Designing a nanobody against a bacterial toxin 44 domain-containing protein

The target, a bacterial toxin 44 domain-containing protein from Verrucomicrobiota: MGGPTVEQRRADIASEQGGDSFVGRRYHVEKTRFWGYVRRPRQSWDKAKLVMIKEDKKRQPDRLSENGPDGQRYGFDNNYEYRLKGYFTGSDSYDPNSNQFLPTFMLTGYEVVNRNPGWLFRPDDRYDPYRITLYPR

The starting nanobody, numbered sequentially like the target: QVQLVESGGGLVQAGGSLRLSCAASRSSFGMGYVGWYRQAPGKQRELVADIITESNIDYADSVKGRFTIARDNAKNTAYLQMNSLKPEDTAVYYCNATIIGGPPLSLWGQGTQVTVSS

Predicted starting complex, target first:
Amino acid sequence: MGGPTVEQRRADIASEQGGDSFVGRRYHVEKTRFWGYVRRPRQSWDKAKLVMIKEDKKRQPDRLSENGPDGQRYGFDNNYEYRLKGYFTGSDSYDPNSNQFLPTFMLTGYEVVNRNPGWLFRPDDRYDPYRITLYPR
Amino acid sequence: QVQLVESGGGLVQAGGSLRLSCAASRSSFGMGYVGWYRQAPGKQRELVADIITESNIDYADSVKGRFTIARDNAKNTAYLQMNSLKPEDTAVYYCNATIIGGPPLSLWGQGTQVTVSS
């Protein structure tokens, strides 16, 4: 129902400012804490990396809150689109939610770009907070 | 200061092979992300291949089956083996890597020219 058209999504991605930052969306999941998709600017979401997102507390003095502005639930920012600073650690960690090893992205900075960016991979995708099973197609 | 140095470019005939190297200037650091990019005249820089971990390697469709990316963290070096080269592979090839070991650094090399003649 909501979100941009395919053409609008392509245009928005093409207009992104380049550089060494990343574009990402995170999702709170039980046991893993944060699952996410991280890509370079101007890359399509089908090239995004599925990662476990952790915070580099020594290099991120302003933590990305796990609760919303009113101090409530984990997952308040599920599907938010961010500009991220950070790095891949170069090693895998076990993810119990997908029963596979995933790379880890260490977050060192963030900026909210869009709180309601719509679909991730395809216009007919829907985010379900109880079933996070979306993968690049 | 830590720098990435590409090498292994040059002139080669179509069907030939080249092996590009990307080395960090200090051997005490490891590499996390490594990506090889290329830029032909008048075109935007494009991702050719990247590696995050041994289980997370991706290739551009135009190079799958012909190019192989590898990383040797003991030597702080990444490689791009390019086989069955075509004239459309002609470009400046750049290495982008995250250096891990101290404060993480994201670096670009200076680029190395690959020219494939028909």

All structures and binding outcomes here are computational predictions, and none has been measured.

Q: How would you characterise the predicted effect of G32->L/T98->E?

A: Binding is predicted to be badly impaired, and no reliable pose emerges. In the starting design, G32 in CDR1 grazes the target's F88, T89 and G90, while T98 in CDR3 rests against target Y87. Leucine may crowd the first spot, or glutamate's charge may suit the aromatic ring poorly. The start remains the working design.

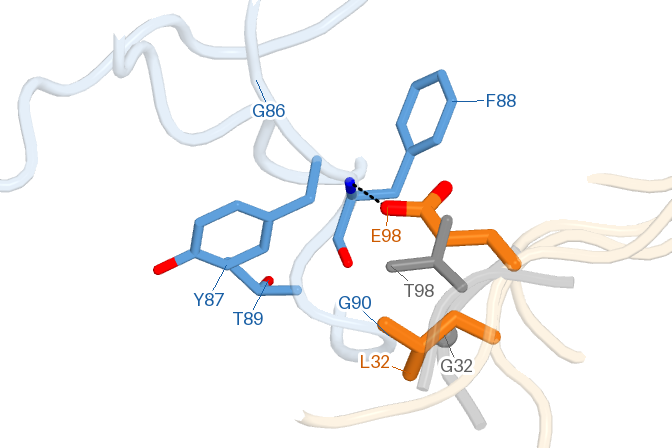
G32->L/T98->E beside target Y87, F88, T89 and G90, with old side chains gray, new ones orange and target residues blue. Only one of the repeated predictions is pictured each time, with dashes for its possible hydrogen bonds; the description keeps to bonds found in a majority of the models.

Q: Is T53->Y/P103->R likely to improve, impair or maintain binding?

A: It likely impairs it, so the pair is dropped. In CDR2, tyrosine covers the same target stretch as T53, G90 to D92, but trades a hydrogen bond to D92 for one to the S91 backbone. In CDR3, the new arginine brings positive charge against the target's own R59. Either could outweigh the framework's new contacts with target G18, R40 and R42.

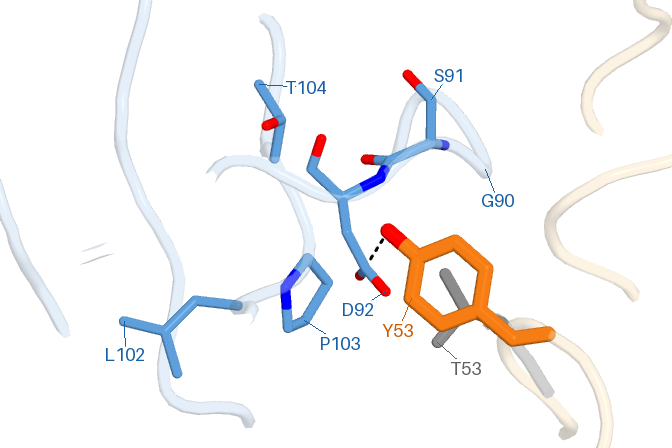
T53->Y near target G90, S91 and D92.

Q: Would swapping the working design for the D50->Y/N56->Y variant improve our hit?

A: No, it is a large predicted setback, with no dependable pose, and we leave it. In CDR2, D50 forms a salt bridge with target K49, and N56 brushes target K49 and P103. The tyrosines remove that charge pairing and add bulk that may not fit.

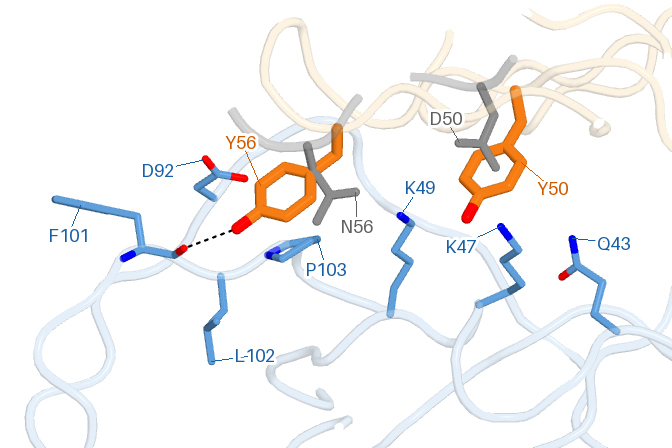
D50->Y/N56->Y around target K49, F101 and P103.

Q: What happens to binding when the nanobody carries E54->R/N56->T?

A: It probably improves, and this becomes the working design. Threonine at 56 settles against target P103, which asparagine only skimmed, plausibly because its methyl group suits the nonpolar ring. Position 54, also in CDR2, has no lasting target contact before or after, though its charge reversal could contribute.

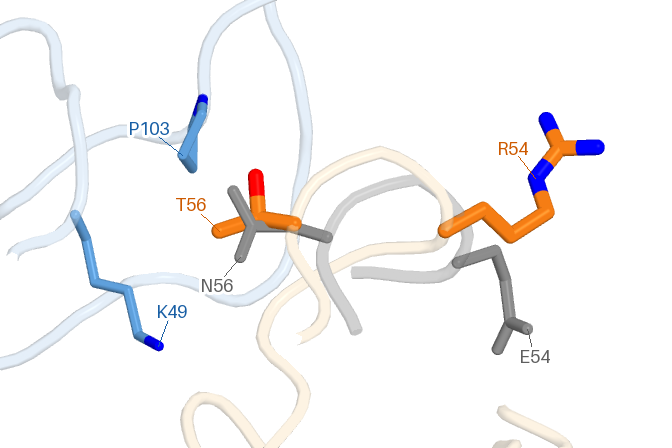
E54->R/N56->T with target K49 and P103.

Q: How does D58->L/P104->I fare in the prediction?

A: Modelled binding is essentially unchanged, so the working design stays. CDR2's D58 gives up its salt bridge with target K49, and leucine leans on K47 instead. In CDR3, isoleucine meets target R59 and Y87 just as proline does. The new nonpolar contact may offset the lost charge pair.

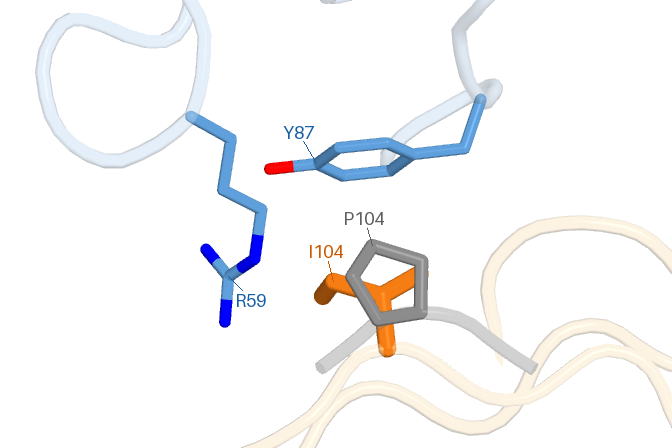
P104->I beside target R59 and Y87.

Q: Should we expect Y33->E/I52->L to help, hurt or maintain binding?

A: It likely hurts, and is not kept. Glutamate at 33 in CDR1 still touches target F88, but offers a charge where tyrosine offers a ring. Leucine at 52 in CDR2 retains isoleucine's partners, target K49, F88 and P103. Binder T53 gains contact with target P103, while D50 loses its bridge to K49. A poorer match to F88 is one possible cause.

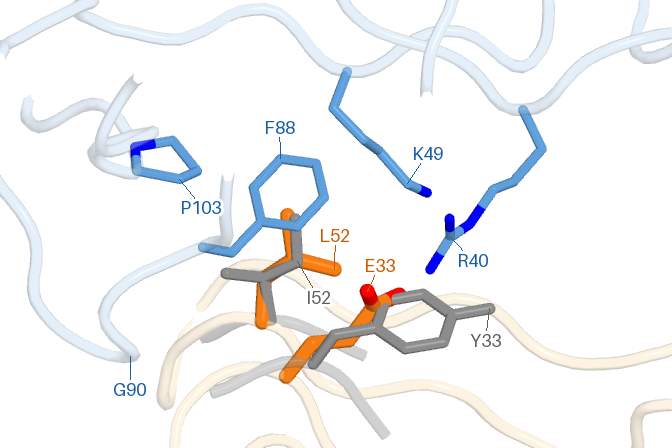
Y33->E/I52->L around target K49, F88 and P103.

Q: Would trading the working design for T53->S/P103->E give us a better hit?

A: Yes, a predicted improvement, and both changes carry forward. Serine keeps the hydrogen bond to target D92 and sits against target P103 instead of G90 and S91. Binder S55 adds a backbone hydrogen bond to D92, suggesting that the smaller neighbour lets the loop settle. The new E103 only grazes target R59, as proline does, though its negative charge may help.

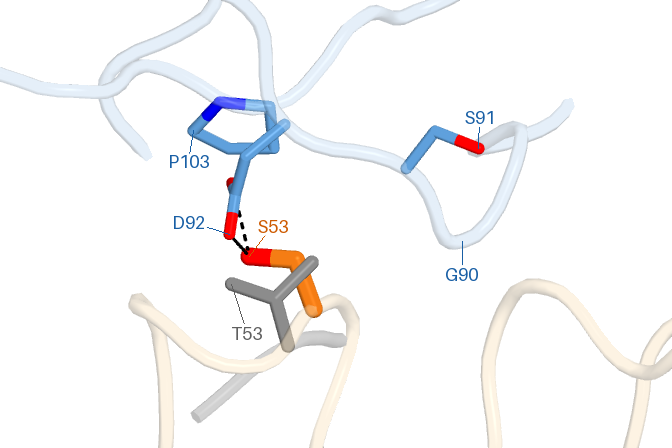
T53->S among target G90, S91, D92 and P103.

Q: What becomes of binding with G32->N/D58->V?

A: It probably deteriorates, so we keep the working design. Asparagine goes beyond glycine's light touch, hydrogen bonding to target S91 and the T89 backbone, while valine loses the salt bridge to K49. The pose shifts. The framework gains bonds to target R40 and R42, but CDR3's I100 leaves Y87 and T89, and G102 loses its backbone bond to R59. The new bonds apparently do not repay these losses.

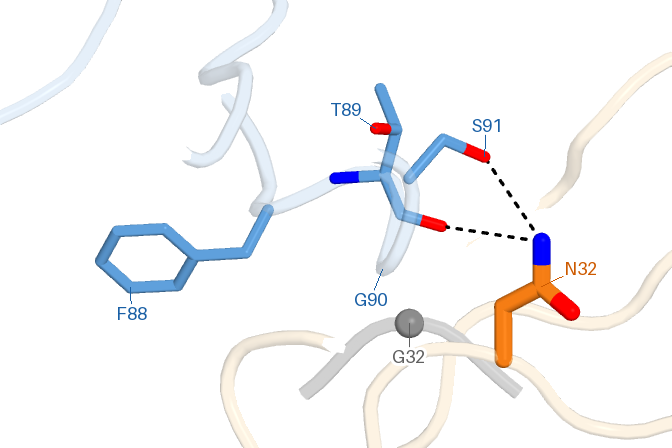
G32->N beside target F88, T89, G90 and S91.

Q: How would you describe the computed outcome of I52->W/S55->R?

A: Predicted binding improves, giving a new working design. Arginine replaces serine's hydrogen bonds to target D92 with a salt bridge and reaches F101, a good use of its charged tip and long stem. Tryptophan keeps target K49 and F88 but releases P103, and binder T56 now meets K49 too. Binder Y33 loosens from F88 and D50 loses its K49 bridge, so neither contact seems essential. The two changes' contributions cannot be separated.

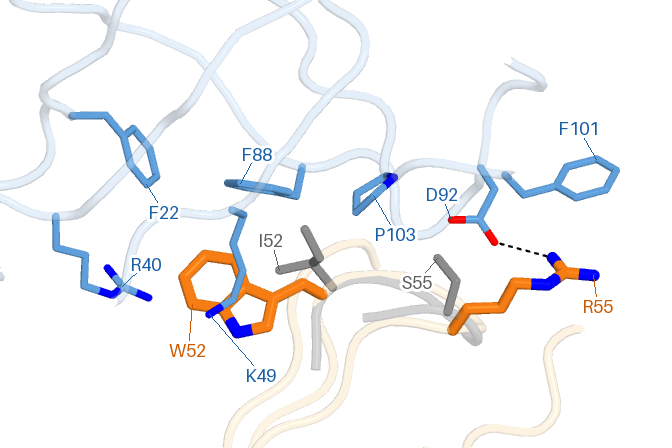
I52->W/S55->R among target K49, F88, D92 and F101.

Q: Is D58->Y/P104->F likely to strengthen, weaken or maintain binding?

A: It likely weakens it greatly, leaving no trustworthy pose, and is discarded. D58 pairs with target K49, and P104 lies against target Y87. Since leucine and isoleucine were tolerated here together, aromatic bulk may matter more than the lost charge.

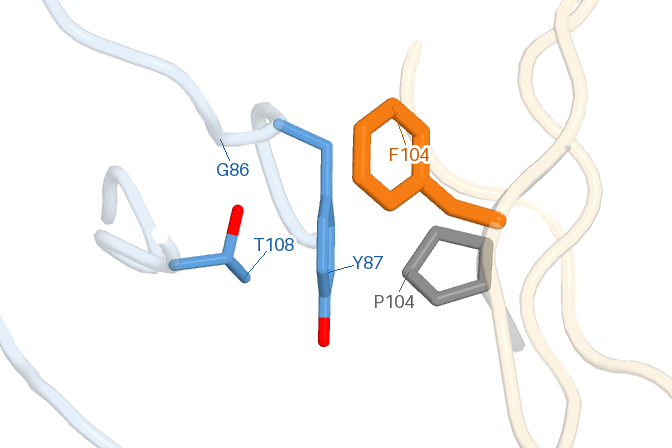
P104->F near target G86, Y87 and T108.

Q: Would switching to S53->R/R55->K improve the hit?

A: No, the model predicts a major setback and cannot place the binder convincingly, so we stay put. Both original residues engage target D92. Arginine may be too large for serine's spot, as tyrosine may have been, and lysine may not reproduce R55's fit with D92 and F101.

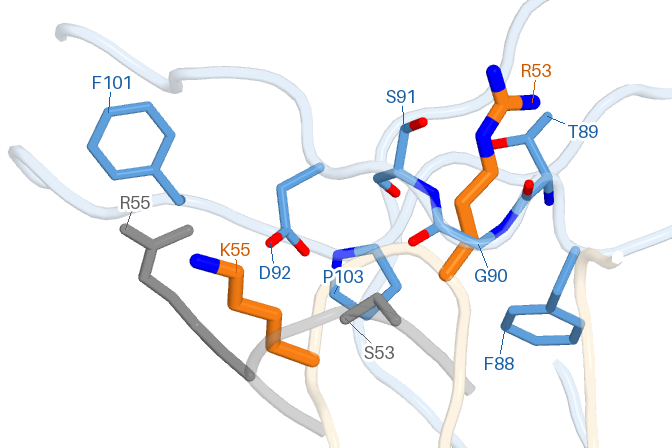
S53->R/R55->K laid onto the earlier design's pose, near target D92, F101 and P103.

Q: What happens to binding if the nanobody has G32->K/R55->K?

A: It probably deteriorates sharply, with no credible pose, and the pair is set aside. Lysine puts a long chain where glycine skims target F88 to G90. At 55, it keeps the charge facing target D92 but lacks arginine's flat, hydrogen-bonding head. Either could be responsible.

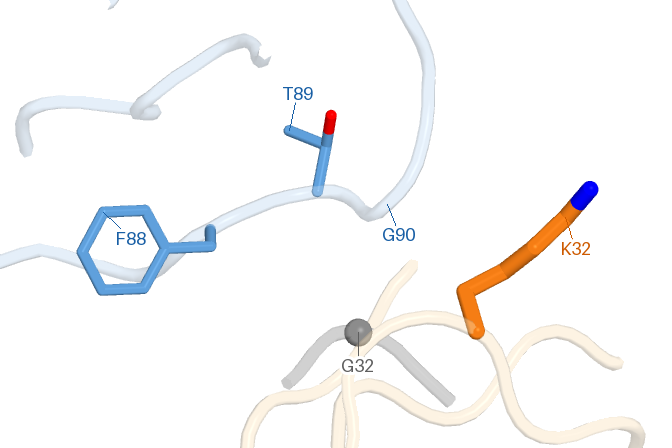
G32->K beside target F88, T89 and G90.

Q: How would you sum up the modelled effect of Y33->P/G102->Y?

A: Predicted binding is severely impaired, so neither change is kept. Proline sits against target F88, which Y33 by now only brushes, and tyrosine at 102 in CDR3 grazes target R59, where glycine has no stable contact. These contacts do not explain the drop, though both changes could restrict the backbone.

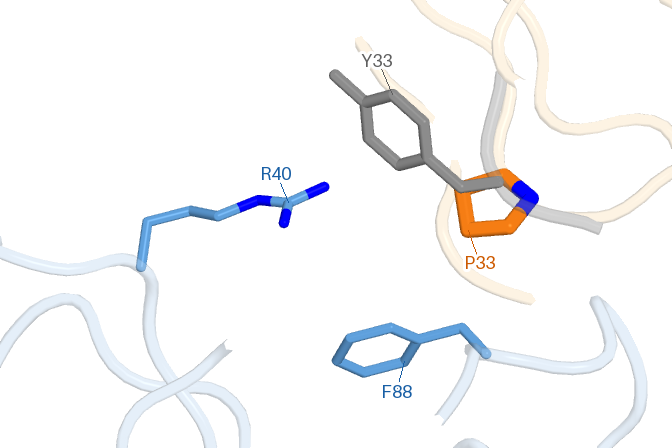
Y33->P near target R40 and F88.

Q: Would you expect T56->I/T98->Q to raise, lower or maintain affinity?

A: It likely lowers it a great deal, with no reliable pose, and we pass. T56 nestles against target K49 and P103, and T98 against Y87. Both replacements are larger, so these sites may prefer threonine's compact shape.

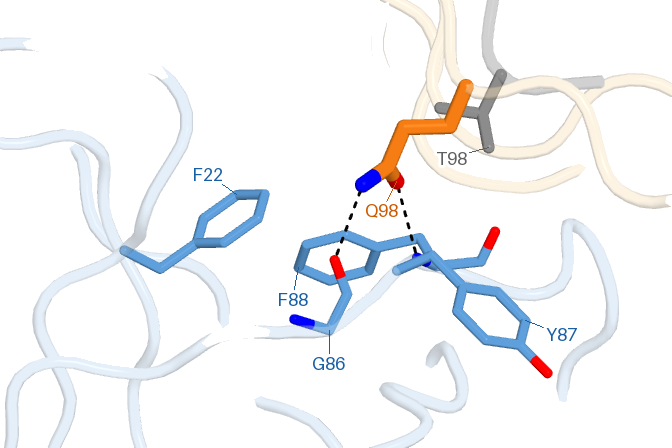
T98->Q near target F22, Y87 and F88.

Q: Would replacing the working design with M31->I/G32->Y improve our hit?

A: No, it is a steep predicted setback without a convincing pose, and the working design stands. Both original CDR1 residues lightly touch target T89 and G90. Branching at 31 or a ring at 32 may crowd that loop.

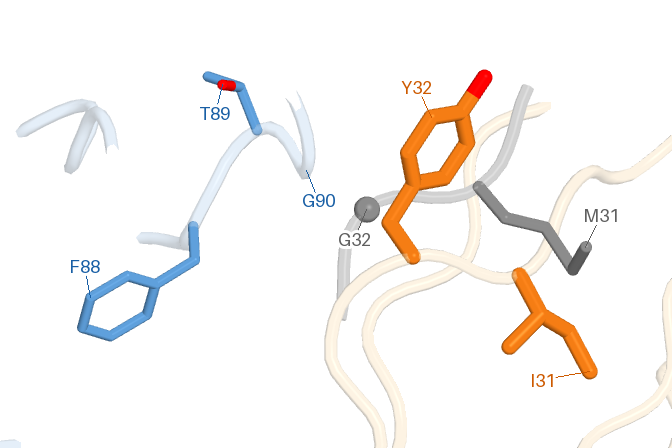
M31->I/G32->Y beside target F88, T89 and G90.

The best design combines I52->W/T53->S/E54->R/S55->R/N56->T/P103->E, and is predicted to bind far better than the start, with a confidently modelled interface.

Its sequence: QVQLVESGGGLVQAGGSLRLSCAASRSSFGMGYVGWYRQAPGKQRELVADIWSRRTIDYADSVKGRFTIARDNAKNTAYLQMNSLKPEDTAVYYCNATIIGGEPLSLWGQGTQVTVSS

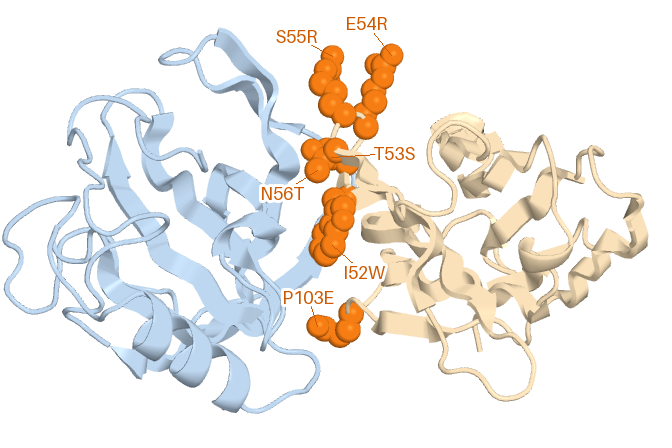
The final complex, with the target pale blue, the binder pale orange and side chains that differ from the start as orange spheres.

For this target, the predictions favor a binder anchored by CDR2: a large aromatic at 52 against target K49 and F88, a small hydroxyl at 53 bonding to D92, arginine at 55 spanning D92 and F101, and threonine at 56 against K49 and P103. Binder D58 pairs with target K49, though leucine was tolerated alongside P104->I. In CDR3, the modestly sized T98, I100 and P104 cover target Y87.

The predictions also favor keeping glycine at binder position 32, since every variant replacing it lost ground. They discourage bulk at 53 and 56, lysine at 55, longer polar chains at 98, aromatics at 58 and 104, and positive charge beside target R59. Because all changes came in pairs, these preferences remain inferences.